Side-chain substitutions in a minibinder against a thioredoxin family protein

The binder covers a largely hydrophobic surface on a thioredoxin family protein from Desulfobulbales. Helices and loops of the target supply aromatic and branched side chains, bordered by an aspartate and a stretch of accessible backbone. The binder is an 85-residue miniprotein that meets this surface with two helices. None of these binders has been made or assayed, and all structures and effects on binding are predictions.

Target sequence: MVSIQIAAPPGSLCKQTEQCIAQLIEDQGLDCSVELVHDFDTIIELGVYAIPGLLIDGTLKSVGRVPEIHELIDWLGLGQAP

Starting binder sequence: GKKKKKSKSEELRALIEKLERYKKMAEILRAQAERLEAAIEALEEEEGADEEAITNLIEQLRDVRMYQRQLQRMIRQAEEMIASQ

Predicted complex (target, then binder):
């Protein structure tokens, strides 16, 4: 099971990121946990320096943009055909 | 857990470091807002306006500005706490 954290206060950026991940989980049948981190103090403690931040298994993958589906596929190791 | 030599000086230093991180994020959000503003303006001039893309950028800009306001409040609170030390 892969742990995904979305670090952003509530809003469109957070929702777009969550939707992108949810679509991929559904399409690929992934076993992932998704946690929304809304508190700025916690976001900064995670090392996120631009919003939204995305962490996969505790590793910061992107900041300051909604990740694209092809990036998520690559980071989750799905890029070589299922 | 890094709070083994906890003193008033250490607590103040931690608060100042937190404030510096908030200010750094505020600078990044300001730059993000400026880029979104420029992107929206450029798309609006190009026409055949990609209205969906423009709407998406406007929503992102609204979020960034809301985050800026929230972060500025947190900066003020941290500054007040430091001043009360």
């Amino acid at each position: 099971m892969v742990s995904i954290q979305i670090a952003a206060p509530p809003g469109s950026l957070c929702k777009q990121t969550e939707q992108c991940i949810a679509q991929l989980i559904e399409d690929q049948g992934l076993d992932c946990s998704v946690e929304l981190v809304h508190d700025f103090d916690t976001i900064i403690e995670l090392g996120v320096y631009a919003i939204p931040g995305l962490l996969i298994d505790g590793t910061l993958k992107s900041v300051g943009r909604v990740p694209e589906i092809h990036e998520l596929i690559d980071w989750l190791g799905l890029g070589q055909a299922p | 857990g890094k709070k083994k030599k906890k003193s008033k000086s250490e607590e103040l230093r931690a608060l100042i470091e937190k404030l510096e991180r908030y200010k750094k994020m505020a600078e990044i959000l300001r730059a993000q807002a400026e880029r979104l503003e420029a992107a929206i303006e450029a798309l609006e001039e190009e026409e055949g306006a990609d209205e969906e893309a423009i709407t998406n950028l406007i929503e992102q800009l609204r979020d960034v500005r809301m985050y800026q306001r929230q972060l500025q409040r947190m900066i003020r609170q941290a500054e007040e706490m430091i001043a009360s030390q």

On the binder's first helix, Lys18 and Tyr22 lie against target Asp41, Arg21 against target Ile44, and Ile28 against target Tyr49. Binder Met25 reaches target Phe40, Ile44 and Ile51. On the second helix, Gln60, Asp63 and Tyr67 follow the target segment from Pro9 to Leu13, while Gln70, Leu71 and Met74 gather around target Phe40. This binder is the first working design, and each new design is compared with the working design from which it is made.

Design 1. The substitution K18R leaves predicted affinity about the same. Binder Lys18 rests against target Asp41, whereas the arginine forms no lasting contact. Both side chains place a positive charge near the aspartate, which may be why the exchange matters little. The working design is unchanged.

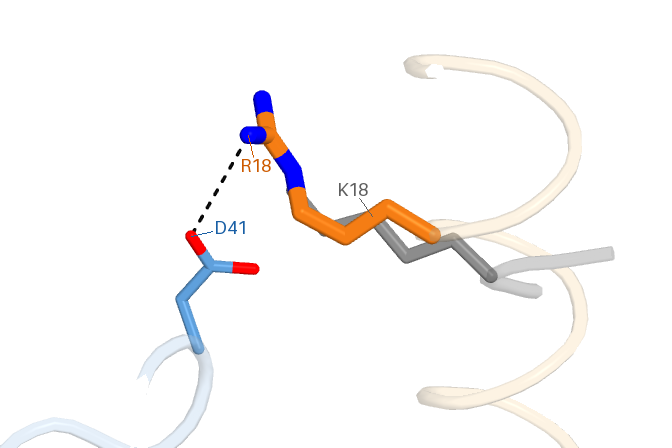
K18R is shown with the old side chain in gray, the new one in orange and target Asp41 in blue. Each close-up shows one of several predicted models, with close polar atoms joined by dashes; the text counts only contacts that most of the models share.

Design 2. With E47Q, the calculation shows no clear preference. Position 47 lies in a binder loop, where neither glutamate nor its neutral counterpart engages the target steadily. The substitution is not kept.

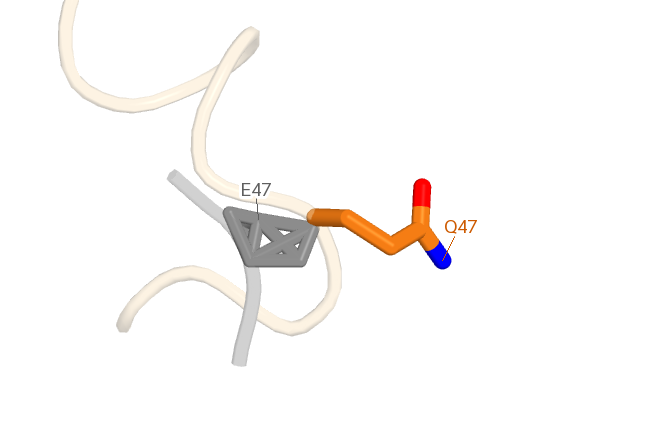
E47Q is shown with the old binder laid onto the new pose and no target residue near enough to draw.

Design 3. Combining K18R, R21G and K24R gives a binder that is predicted to bind more tightly. On the first helix, Arg18 now forms a salt bridge with target Asp41, Gly21 only grazes target Ile44 where arginine had packed, and position 24 remains without a steady partner. Binder Leu29 also gains contact with target Ile51. Removing a long side chain may let the helix settle closer, but no single substitution can be credited, and K18R alone makes little difference. All three enter the working design.

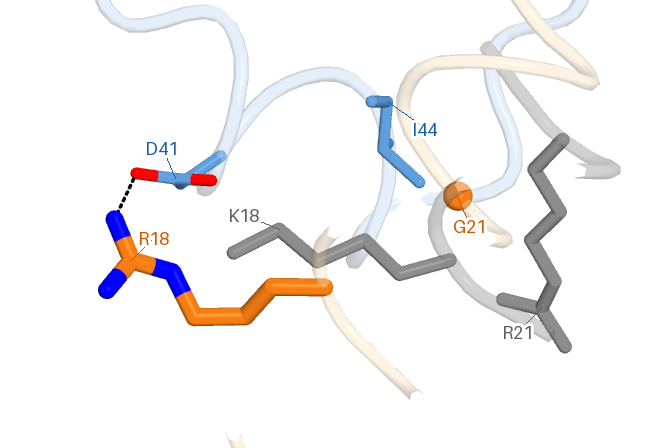
R21G and K18R are shown with target Asp41 and Ile44.

Design 4. The set R18A, Q32L and N56Q is strongly disfavored by the calculation. The model finds no reliable placement for this binder, so only the former contacts can be examined. Alanine cannot keep the salt bridge from binder Arg18 to target Asp41, and a leucine side chain cannot replace binder Gln32 in hydrogen bonding to the backbone of target Ile51. Binder Asn56 had only brushed target Gln16. The lost polar interactions are plausible causes, though their effects cannot be separated. The set is discarded.

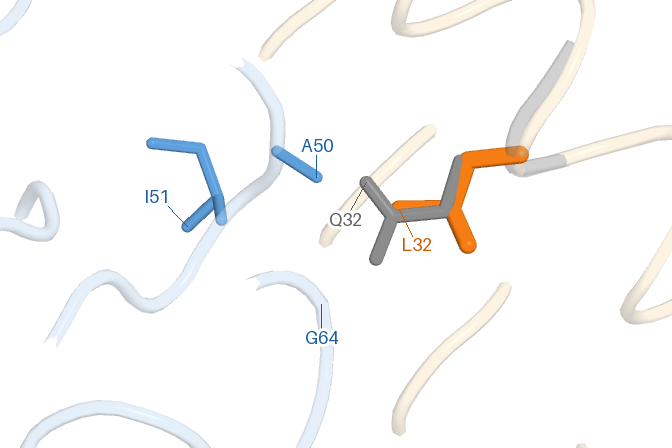
Q32L is shown with target Ala50, Ile51 and Gly64, with the variant laid onto the earlier design's pose.

Design 5. A binder carrying I28E, Q60G and D63T is much less likely to bind, by the model. Its position on the target is uncertain. In the working design, Ile28 lies against target Tyr49 and Ala50, Gln60 covers target Leu13, and Asp63 hydrogen bonds to the backbone of target Ser12 and Leu13. Contacts on both helices are altered at once, so the loss cannot be assigned to one position. None of the substitutions is retained.

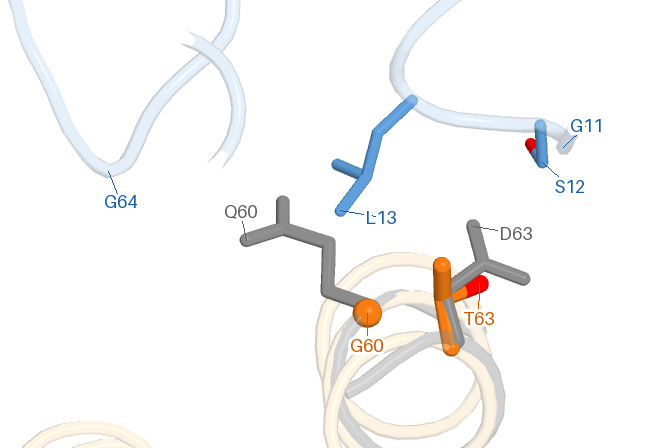
D63T and Q60G are overlaid on the earlier design's pose beside target Gly11, Ser12, Leu13 and Gly64.

Design 6. With Y22R, predicted affinity is higher. Binder Tyr22 offers target Asp41 a neutral hydrogen bond, whereas arginine forms a salt bridge, and this pairing of opposite charges probably accounts for the gain. Elsewhere, binder Arg18 packs against the same aspartate, binder Leu29 reaches target Phe40, and binder Ile28 leaves target Ala50. Arg22 joins the working design.

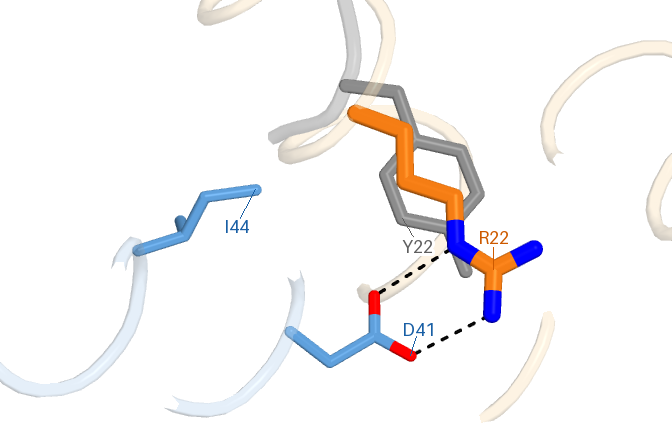
Y22R is shown with target Asp41 and Ile44.

Design 7. The R22H variant is predicted to bind much more weakly. Histidine hydrogen bonds to target Asp41, but the salt bridge disappears, as does the contact of binder Leu29 with target Phe40. Histidine is shorter than arginine and mostly uncharged at neutral pH. Taken with the result for tyrosine, this suggests that a hydrogen bond alone is a poor replacement for a charge pair here. Arg22 stays.

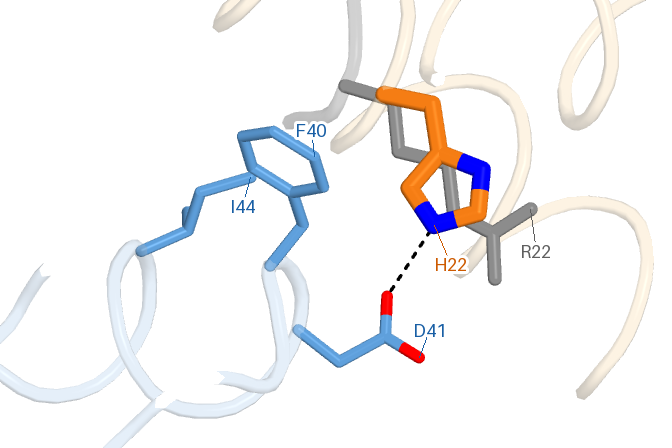
R22H appears beside target Phe40, Asp41 and Ile44.

Design 8. The substitution D63L is heavily disfavored by the calculation. No dependable bound arrangement emerges. Binder Asp63 hydrogen bonds to the backbone of target Ser12 and Leu13, at the start of a target helix. Such sites typically expose amide groups that suit a carboxylate, and leucine cannot accept their hydrogen bonds. Asp63 therefore appears to anchor the second helix, and it is retained.

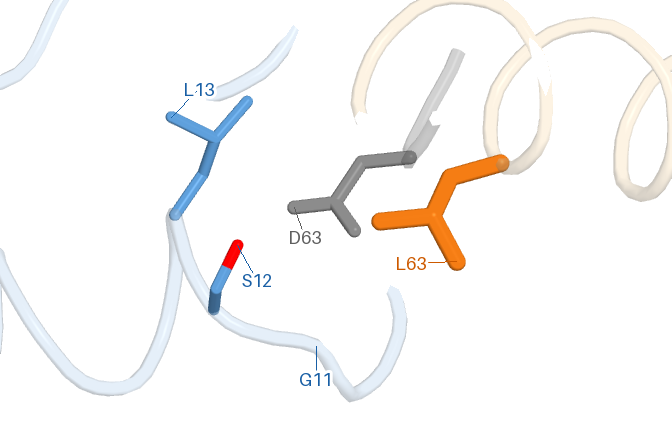
D63L is shown with target Gly11, Ser12 and Leu13.

Design 9. The I28G variant is predicted to bind much more tightly. Binder Ile28 had rested on target Tyr49, which glycine scarcely reaches. Binder Arg24 and Met25 now pack against that tyrosine instead, and binder Gln32 gains a hydrogen bond to the backbone of target Gly64, although binder Leu29 loses target Phe40. The isoleucine seems to have obstructed a better fit for its neighbors, so a residue in contact is not necessarily a helpful one. Gly28 is carried forward.

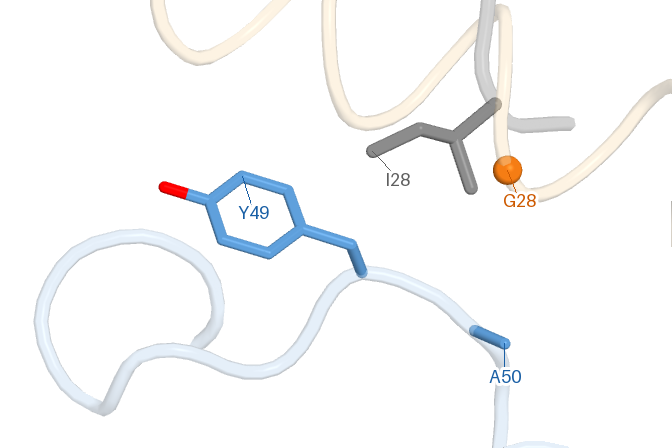
I28G is shown with target Tyr49 and Ala50.

Design 10. After E17H, predicted affinity is essentially unchanged. Binder Glu17, on the first helix, has no steady partner, while histidine hydrogen bonds to target Glu45. Meanwhile, binder Gln32 loses its packing against target Gly64. The changes may offset each other, or the new bond may simply be worth little. The working design keeps Glu17.

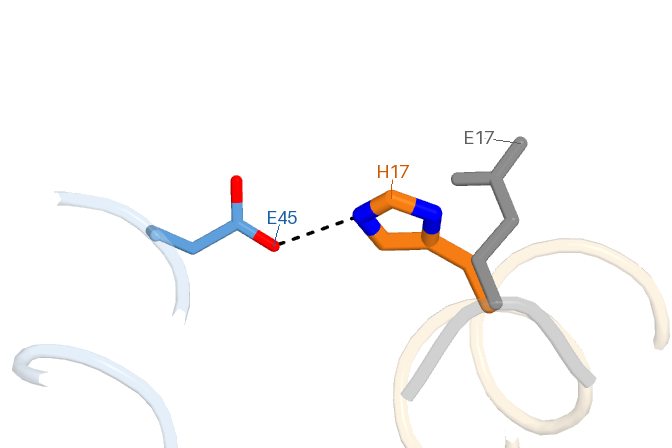
E17H appears beside target Glu45.

Design 11. The substitution L29V makes the binder less likely to bind, by the model. Binder Leu29 packs against target Ile51, whereas valine only skims that residue and target Tyr49. Both side chains are hydrophobic, so the shorter reach of valine is the likely cause. Leu29 remains.

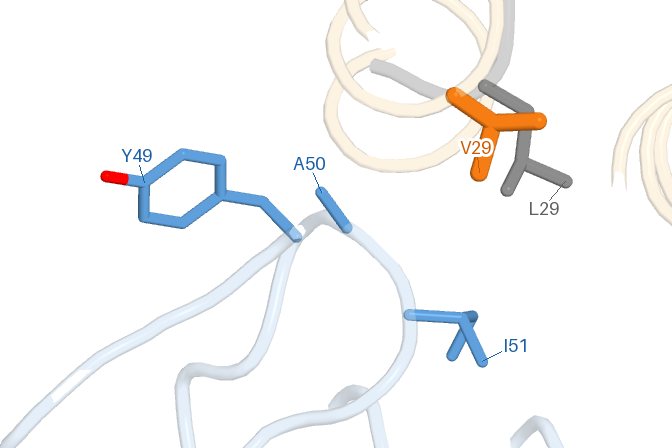
L29V is shown with target Tyr49, Ala50 and Ile51.

Design 12. With G21V, predicted affinity is far lower. Valine packs against target Ile44, which glycine hardly meets, and binder Val64 gains target Ile51. However, binder Arg18 loses target Asp41, binder Arg24 loses target Tyr49, and binder Tyr67 gives up its hydrogen bond to the backbone of target Pro9. Changes on both helices suggest that the added bulk shifts the whole binder. Gly21 is kept.

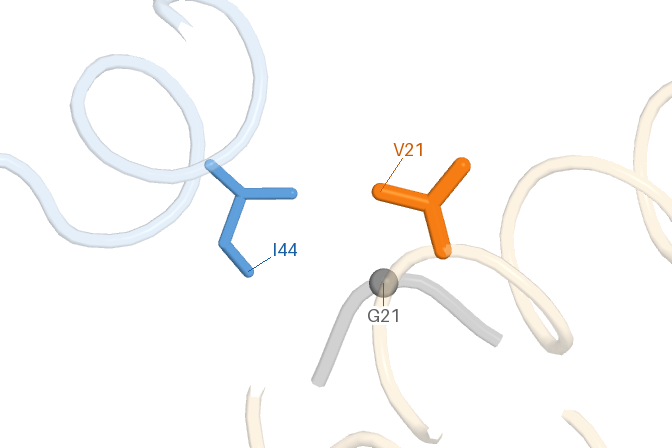
G21V appears beside target Ile44.

Design 13. The reversion R18K is neither favored nor disfavored by the calculation. Lysine lies against target Asp41 just as arginine does. As in design 1, the two long, basic side chains seem interchangeable, and the working design continues with Arg18.

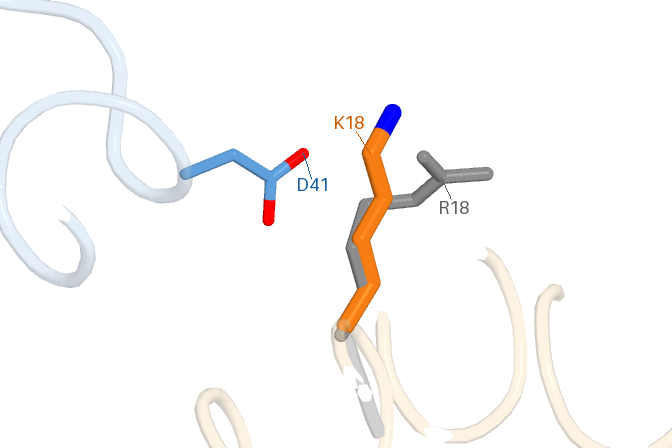
R18K is shown with target Asp41.

Design 14. Together, G21M, G28Y and E59Y give a binder predicted to bind far more weakly. Binder Met21 meets target Ile44 and Glu45, Tyr28 meets target Tyr49, and position 59 loses a marginal contact with target Ser12. Although binder Arg18 gains a salt bridge to target Asp41, the interactions that binder Arg24, Met25 and Gln32 acquired in design 9 disappear. Crowding at the former glycines is a reasonable inference, but the share of each substitution is unknown. All are dropped.

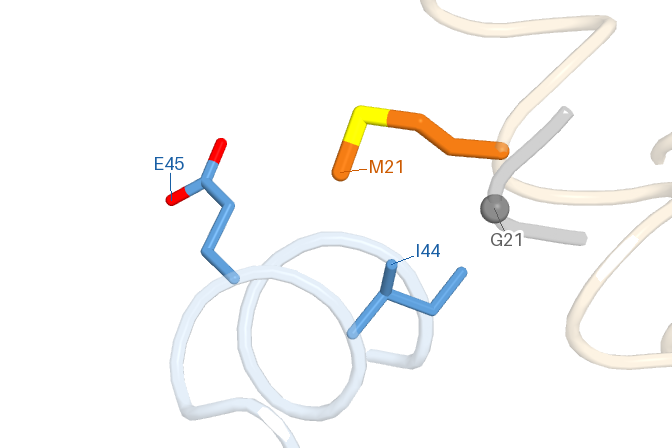
G21M is shown with target Ile44 and Glu45.

Design 15. With M25E, the binder is far less likely to bind, by the model. Binder Met25 nestles among target Phe40, Ile43, Ile44 and Tyr49, of which glutamate keeps only the tyrosine. Binder Arg18, Arg24 and Tyr67 lose the same interactions as in design 12, and binder Val64 again gains target Ile51. A charged group is costly to bury among nonpolar side chains, which probably explains the result. Met25 stays.

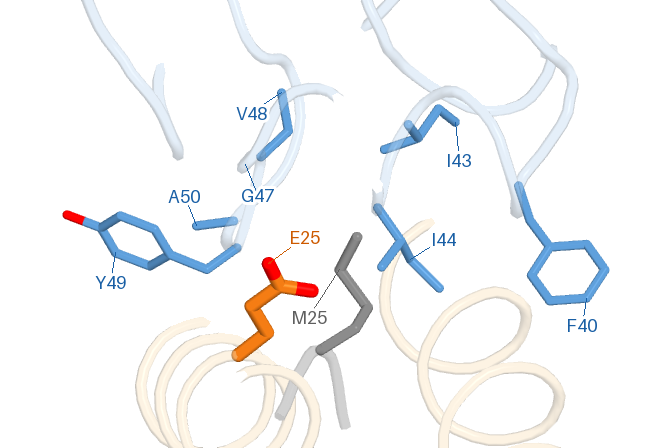
M25E is shown with target residues including Phe40, Ile43, Ile44 and Tyr49.

Design 16. Made alone, G21M lowers predicted affinity sharply. Methionine packs against target Ile44, while binder Arg18 loses contact with target Asp41. This substitution is thus damaging even without its companions from design 14. Since flexible methionine and branched valine both fare poorly, the difficulty appears to be bulk itself. The working design retains Gly21.

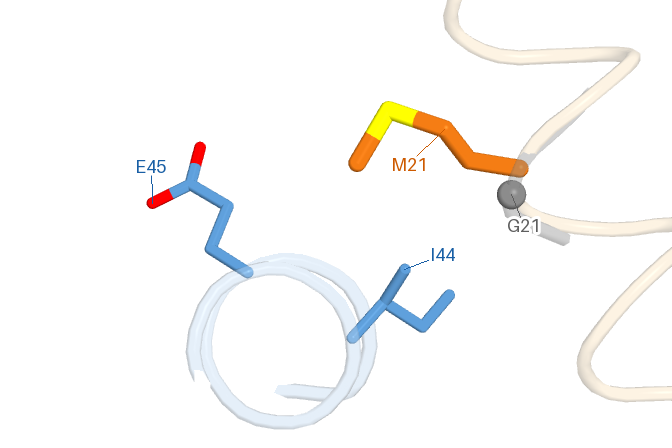
G21M appears beside target Ile44 and Glu45.

Design 17. The substitution R18N is strongly disfavored by the calculation. Asparagine scarcely reaches target Asp41, against which arginine had packed. On the binder's second helix, Gln60 gains a hydrogen bond to target Gln16, but Leu71 leaves target Phe40. Because lysine is tolerated, position 18 probably needs length, positive charge or both. Asparagine is not adopted.

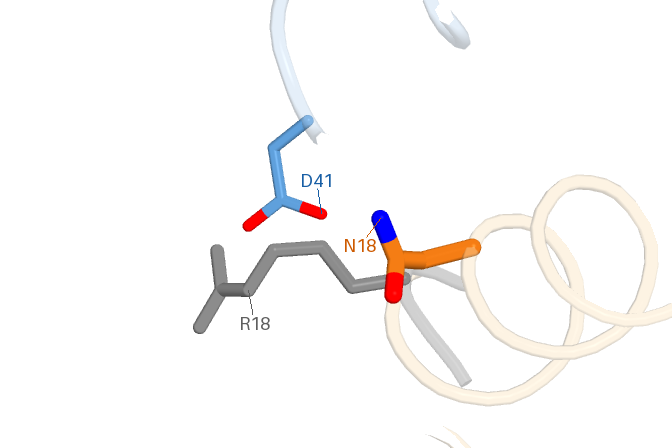
R18N is shown with target Asp41.

The best binder overall is design 9, which carries K18R, R21G, Y22R, K24R and I28G. It is predicted to bind much more tightly than the starting binder, and its interface is modelled with confidence.

Final binder sequence: GKKKKKSKSEELRALIERLEGRKRMAEGLRAQAERLEAAIEALEEEEGADEEAITNLIEQLRDVRMYQRQLQRMIRQAEEMIASQ

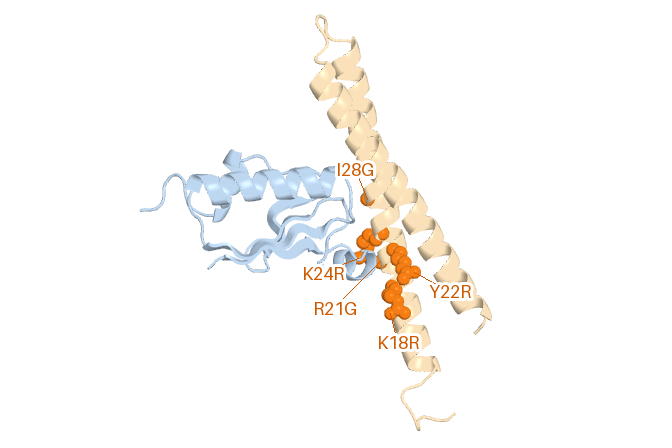
The final complex is shown with the target in pale blue, the binder in pale orange and the side chains that differ from the start as orange spheres.

Against this target, the predictions favor a first helix that combines hydrophobic reach with room for close approach. Binder Met25 covers the patch around target Phe40, Ile44 and Tyr49, and binder Leu29 extends to target Ile51. Glycine is preferred at binder positions 21 and 28, apparently allowing neighbors such as Arg24 to meet the target. Beside target Asp41, the model favors arginine at binder position 22 and either arginine or lysine at 18.

On the second helix, the predictions favor Asp63 for hydrogen bonding to the backbone of target Ser12 and Leu13. Binder Gln32 and Tyr67 also bond to the target backbone, and binder Gln70, Leu71 and Met74 surround target Phe40, although no single substitution tests these residues. By the model, the changes to avoid in the binder are bulk at the two glycines, an acidic residue at 25, a shorter side chain at 29, neutral replacements at 18 or 22, and a nonpolar residue at 63.